Fitting a nanobody to a bacterial secreted protein

This site on a bacterial secreted protein poses a problem of mixed chemistry: aspartates lie near lysines, and exposed backbone lies near nonpolar side chains. A binder has to satisfy charges and hydrogen-bonding groups while fitting the surface between them.

Target sequence: MKQFFLIVSFIVVAQFASAQKLFSVKYQNQADVKVFVVDYANQADLKVFKVDYSNQAKGNKGLWFFTEYSNQADTSIFFVSYSNQADLKIFFVDYQNQSGWLNNSKKQLLY

Starting nanobody sequence: EVQLLESGGGLVQPGGSLRLSCAASGRRTDPRAMGWFRQAPGKGREFVATIKRTLGRTYYGDSVKGRFTISRDNSKNTAYLQMNSLRAEDTAVYYCAAARRPIIDYDDPEGYAYWGQGTQVTVSS

Here is the predicted structure of the unmutated complex.
């Protein structure tokens, strides 16, 4: 019983471990995920806190580190101008404890 | 370390079809992109198709668009290339390629860290 939970937890943890270092690309067709920044938090799929160091970008909970080069990143993104172009809608927050998913069905975009 | 194994190459008549497979194996195989390049005798390596893990986005070289379809079974870490309406100019060695980090230029071989041994496709009457 406990080992089955550990196996599932182990798989889930491995899937969450690496997707929060982001590289912003120049063109929409280069991106893994197209992102639209919404004006209000309740419109977002994910509330994002921008961290200053890559080791702070842990889990899949909106703690994003933007990399300088693509080979440092887990996911590439492109910021689109209209919400209907986006795969993911985000809202930037000022404090780490405000970050998190509002639409959990989209978490898989960032593993 | 990721190992790529192509299969499904062979001899086919013009207008025919082939399906190539590329199985990824080794430690921690979950490529962010898998794709195909081809090289005809005396020519450089040409981009054929790529599929990304995220959202399953696909990209095709102009010479194969509409005739070839790339697909991916993430549970098996396997990419497939369905090649329809084959022409003599499709004759080449087809190489599977994979990337574990985001690729920027999907048609640039430099973005793919892992390569298969190649499988020969010959389109001839």
């Amino acid at each position: 019983m406990k080992q089955f939970f550990l196996i599932v937890s182990f798989i889930v943890v491995a899937q969450f471990a690496s997707a929060q270092k982001l590289f912003s690309v120049k063109y929409q067709n280069q991106a893994d995920v197209k992102v639209f920044v919404v004006d209000y938090a309740n419109q977002a799929d994910l509330k994002v806190f921008k961290v200053d160091y890559s080791n702070q970008a842990k889990g899949n909970k909106g703690l994003w580190f933007f990399t300088e080069y693509s080979n440092q990143a887990d996911t590439s993104i492109f910021f689109v101008s209209y919400s209907n172009q986006a795969d993911l809608k985000i809202f930037f927050v000022d404090y780490q404890n405000q970050s998190g998913w509002l639409n959990n069905s989209k978490k898989q975009l960032l593993y | 370390e990721v190992q790529l194994l192509e299969s499904g190459g062979g001899l086919v008549q013009p207008g025919g079809s082939l399906r190539l497979s590329c199985a990824a194996s080794g430690r921690r195989t979950d490529p962010r992109a898998m794709g195909w390049f081809r090289q005809a005798p005396g020519k450089g390596r040409e981009f054929v198709a790529t599929i990304k893990r995220t959202l399953g986005r696909t990209y095709y070289g102009d010479s194969v668009k509409g005739r070839f379809t790339i697909s991916r079974d993430n549970s098996k870490n396997t990419a497939y290339l369905q090649m329809n309406s084959l022409r003599a100019e499709d004759t080449a060695v087809y190489y599977c390629a994979a990337a574990r980090r985001p690729i920027i230029d999907y048609d640039d071989p430099e973005g793919y860290a892992y390569w298969g041994q190649g499988t020969q496709v010959t389109v001839s009457s």

Numbering runs sequentially along each chain, not by an antibody scheme, and substitutions are always in the binder. All structures and outcomes here are computed predictions, so real binding may differ.

1. What does phenylalanine in place of Leu55 do in CDR2? Result: The candidate scores far below the starting design, with no reliable binding pose. Leu55 rests against the target's Asp87 and Leu109, where a rigid ring may be too bulky.

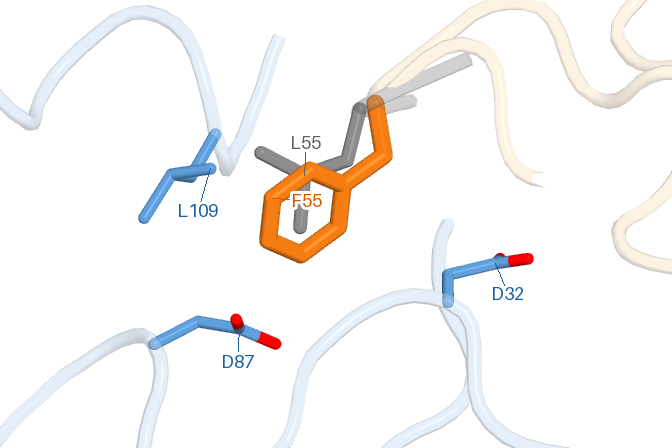
Phenylalanine at 55, overlaid on the earlier pose near target Asp87 and Leu109, with the old side chain gray, the new orange and target residues blue. These views use one predicted model apiece and draw its polar contacts as dashes; only those that persist from model to model count as bonds in the text.

2. How do tyrosines in place of Arg32 (CDR1) and Thr54 (CDR2) fare? Result: The pair scores far below the starting design and cannot be placed confidently. Arg32 hydrogen-bonds to the target backbone at Asp74 and Tyr111, while Thr54 touches target Asp32. Lost charge or added bulk could be responsible.

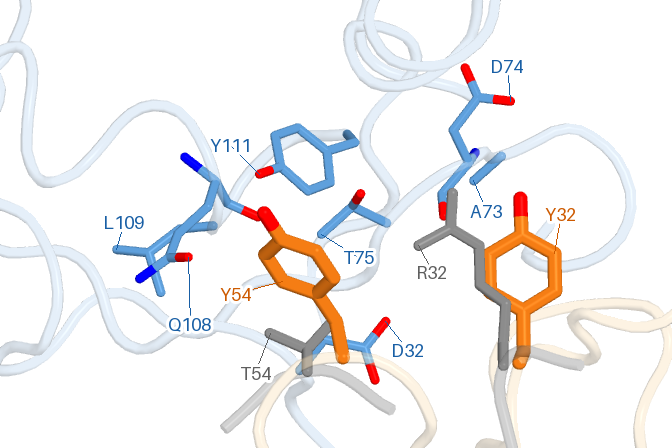
Tyrosines at 32 and 54, overlaid on the earlier pose near target Asp32, Asp74 and Tyr111.

3. What about arginine in place of Lys52 in CDR2? Result: It scores above the starting design and is carried forward. Like lysine, it forms a salt bridge with target Asp32 and a hydrogen bond to the Gln30 backbone. It also bonds to the target's Asn29 backbone and lies against Ala31, probably because its broad guanidinium group can reach more partners. Binder Tyr106 now touches Asn29 too.

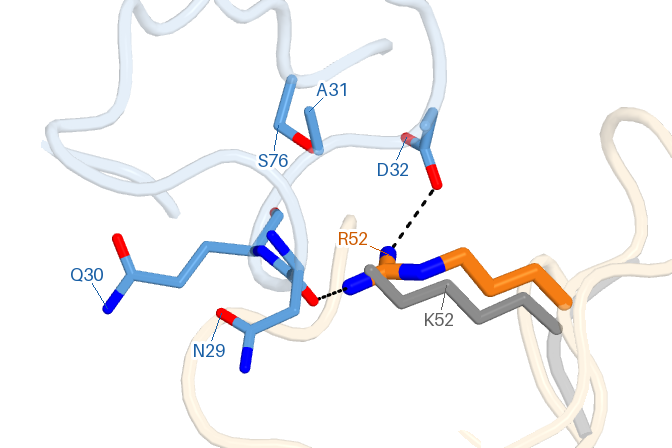
Arginine at 52 with target Asn29, Gln30, Ala31 and Asp32.

4. What follows from aspartate in place of Arg57 (CDR2) and leucine in place of Ile104 (CDR3)? Result: Scoring far below the best design so far, this candidate has no dependable pose. Arg57 pairs with target Asp87, so aspartate might be repelled there, despite suiting the target's nearby Lys34. Leucine may also fit less well than Ile104 against target Phe23, Gln30 and Ser70.

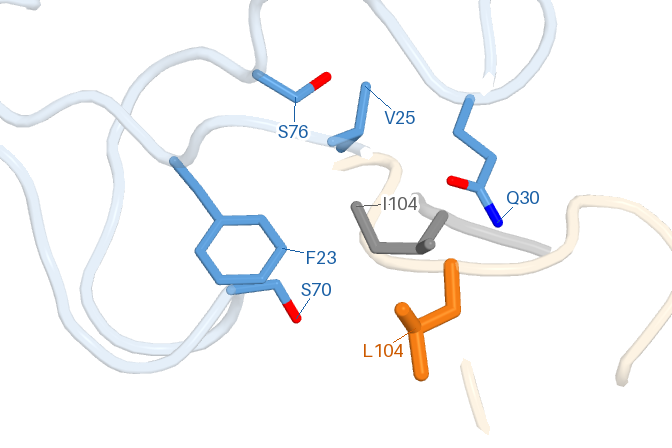
Leucine at 104, overlaid on the earlier pose near target Phe23, Gln30 and Ser70.

5. How does the design take lysine in place of Arg52, arginine in place of Tyr59 and phenylalanine in place of Tyr106? Result: It scores below the best design so far. Lys52 keeps the salt bridge but loses the backbone bond to target Asn29. Arg59 bonds to that backbone without the tyrosine's packing, and Phe106 makes no lasting contact. A weaker hold around Asn29 may explain the drop.

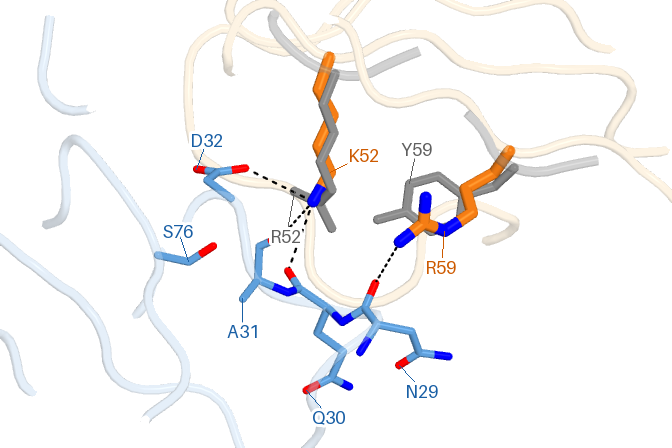
Lysine at 52 and arginine at 59 with target Asn29, Gln30 and Asp32.

6. What does phenylalanine in place of Arg101 do in CDR3? Result: This scores below the best design so far. The ring still touches target Asn71 and avoids arginine's like-charge encounter with Lys21, but gives up the Asp74 salt bridge and the Ala73 backbone bond. Binder Tyr106 also loses touch with target Asn29.

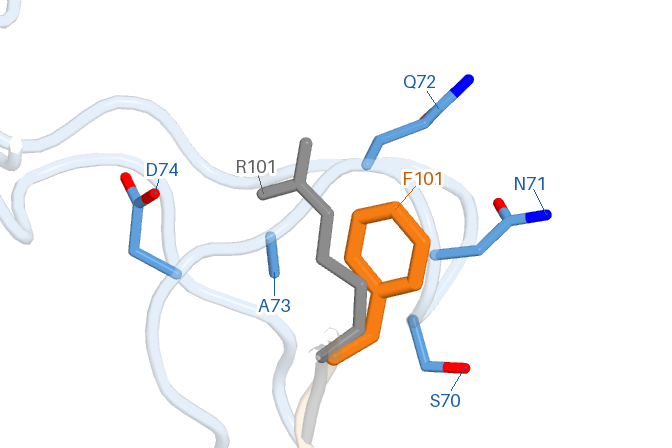
Phenylalanine at 101 with target Asn71, Ala73 and Asp74.

7. What about histidine in place of Arg52 with lysine in place of Pro102? Result: The combination scores far below the best design so far, and its placement is uncertain. Histidine, short and mostly neutral, seems unlikely to reproduce arginine's bonds. Pro102 fits against the target from Ala73 to Ser76, a role that flexible lysine may fill poorly.

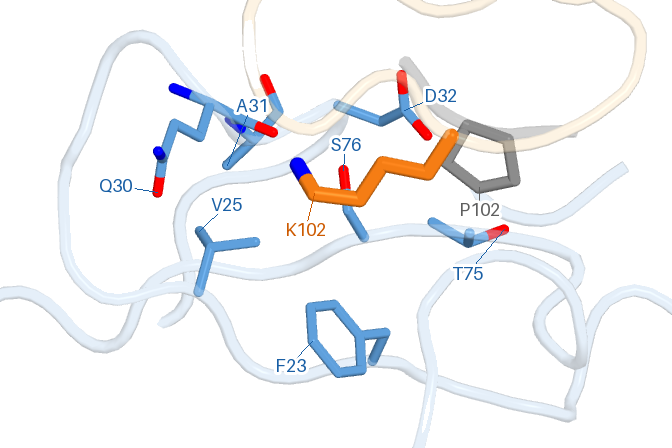
Lysine at 102, overlaid on the earlier pose near target Asp32, Thr75 and Ser76.

8. How do valines in place of Thr54 and Ile103 fare? Result: The candidate scores above the best design so far and takes its place. Val54 swaps threonine's hydroxyl for a methyl, keeping contact with target Asp32 and adding nonpolar Leu109. Position 103 only grazes the target either way. Binder Ile104 gains target Val25, while Tyr59 loses its backbone bond to target Asn29. Better nonpolar packing is plausible, though neither valine is tested alone.

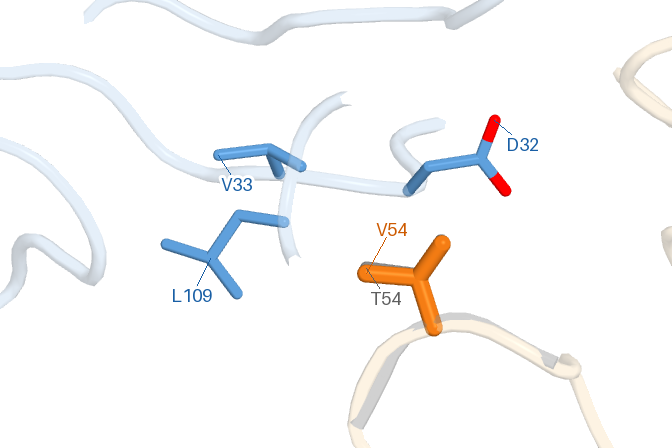
Valine at 54 with target Asp32, Val33 and Leu109.

9. What follows from leucine in place of Tyr59 and serine in place of Arg101? Result: No convincing pose emerges, and the candidate scores far below the best design so far. It removes both the ring resting on target Asn29 and the charge paired with Asp74; the smaller replacements may not reach those partners.

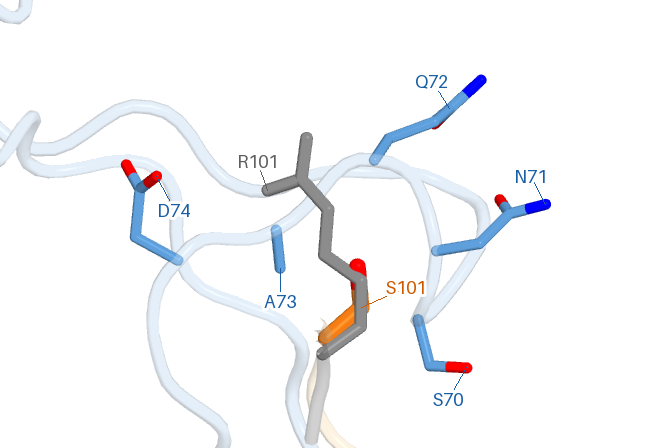
Serine at 101 with target Asn71, Ala73 and Asp74.

10. What about glutamine in place of both Tyr59 and Ile104, with leucine in place of Pro102? Result: These score far below the best design so far, with no settled pose. A polar amide at 104 probably suits the target's Phe23 and Val25 poorly, but the lost proline and tyrosine could matter as much.

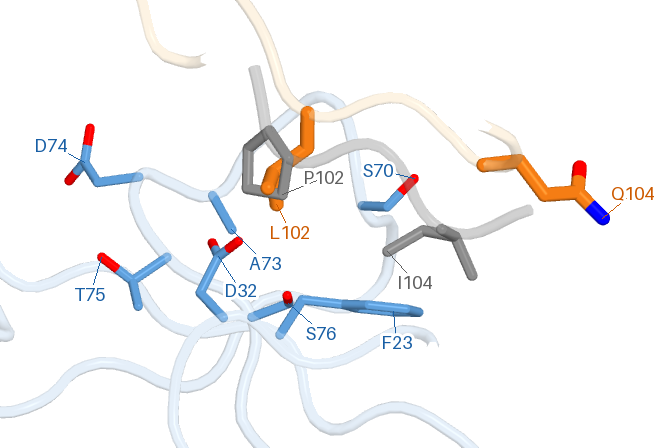
Leucine at 102 and glutamine at 104 with target Phe23, Ser70 and Thr75.

11. How does the design take aspartate in place of Tyr59, histidine in place of Arg101 and leucine in place of Ile104? Result: It scores far below the best design so far. Asp59 leaves target Asn29, His101 keeps the Ala73 backbone bond but lacks the Asp74 salt bridge, and Leu104 misses Val25. Even the unchanged binder Arg52 loses its salt bridge to target Asp32, suggesting that the disturbance spreads.

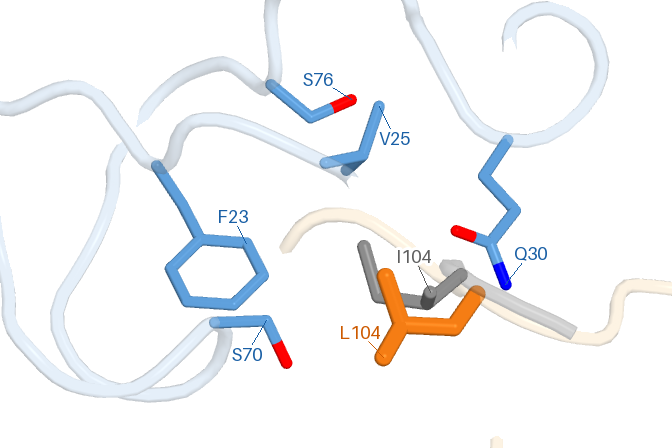
Leucine at 104 with target Phe23, Val25, Gln30 and Ser70.

12. What does glutamate in place of Val54 do alongside leucines in place of Tyr59 and Tyr106? Result: The candidate scores far below the best design so far and lacks a trustworthy pose. Glutamate would put negative charge beside target Asp32, while both rings that cover target Asn29 disappear. Either could be costly.

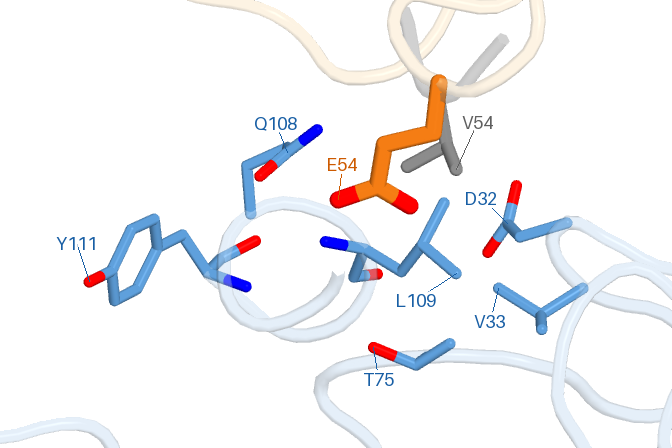
Glutamate at 54, overlaid on the earlier pose near target Asp32 and Leu109.

13. How do asparagine in place of Pro102 and threonine in place of Asp105 fare? Result: Together they score far below the best design so far, leaving the pose in doubt. Losing proline may loosen CDR3 against the target, and threonine may not preserve Asp105's hydrogen bond to target Gln30.

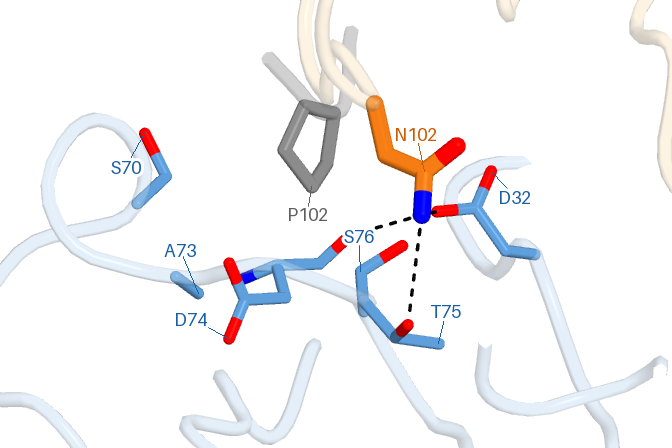
Asparagine at 102 with target Ala73, Asp74, Thr75 and Ser76.

14. What does phenylalanine in place of Arg101 do now that both valines are present? Result: It scores about level with the best design so far, which is retained. The ring touches target Asn71 and again forfeits the bonds to Ala73 and Asp74, while binder Ile104 loses target Val25. The contacts do not explain why the cost seen in candidate 6 is absent.

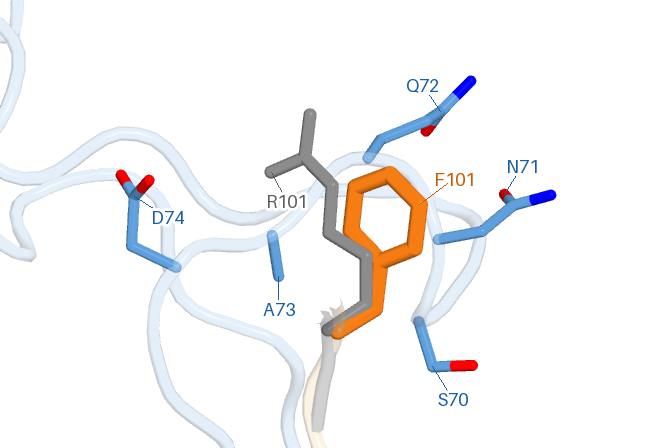
Phenylalanine at 101 with target Asn71, Ala73 and Asp74.

15. What about threonine in place of Arg28, lysine in place of Arg32 and leucine in place of Gly56? Result: The trio scores above the best design so far and is kept. Lys32 retains arginine's salt bridge to target Asp32 and its Asp74 backbone bond, but drops the bond to Tyr111. Positions 28 and 56 make no persistent target contact before or after, so the contacts leave the gain unexplained.

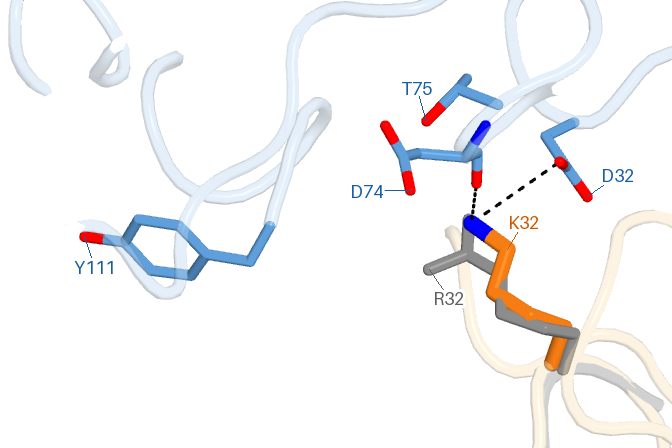
Lysine at 32 with target Asp32, Asp74 and Tyr111.

16. What follows from tyrosine in place of Arg52 and glutamine in place of Arg101? Result: This candidate scores far below the best design so far and cannot be positioned reliably. Neutral side chains cannot form the salt bridges to target Asp32 and Asp74. Since position 101 can tolerate losing its charge, 52 is the likelier cause, though that is untested.

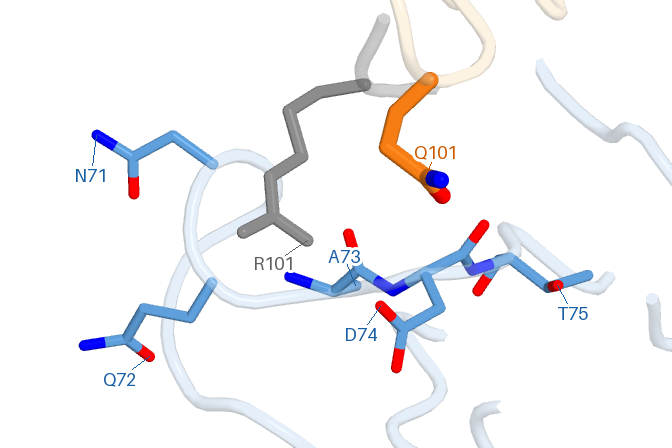
Glutamine at 101, overlaid on the earlier pose near target Ala73 and Asp74.

The best design overall is candidate 15, which carries Thr28, Lys32, Arg52, Val54, Leu56 and Val103. It scores far above the start, and its predicted interface is moderately confident.

Final sequence: EVQLLESGGGLVQPGGSLRLSCAASGRTTDPKAMGWFRQAPGKGREFVATIRRVLLRTYYGDSVKGRFTISRDNSKNTAYLQMNSLRAEDTAVYYCAAARRPVIDYDDPEGYAYWGQGTQVTVSS

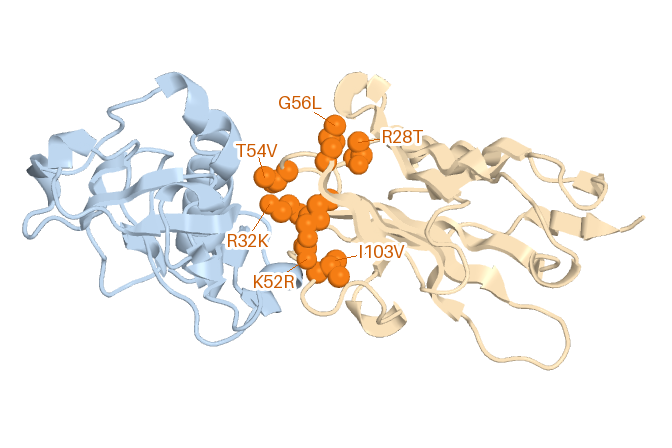
The final complex, with the target pale blue, the binder pale orange and side chains that differ from the start as orange spheres.

For this target, the predictions favor positive side chains facing the aspartates: binder Arg52 and Lys32 at target Asp32, and Arg57 at Asp87. Arginine at 52 has the clearest support, apparently because it also bonds to the target backbone from Asn29 to Ala31. Binder Arg101 pairs with target Asp74, although phenylalanine there is tolerated in one background.

They also favor compact nonpolar side chains: binder Val54 against target Asp32, Leu55 against Leu109, Pro102 along Ala73 to Ser76, and Ile104 against Phe23 and Val25. Binder tyrosines 59 and 106 cover target Asn29, and Asp105 hydrogen-bonds to Gln30.

The predictions argue against phenylalanine at 55. They also discourage acids at 54 or 57, neutral residues at 52, and replacing Tyr59, Pro102 or Ile104, though these warnings come only from combined substitutions.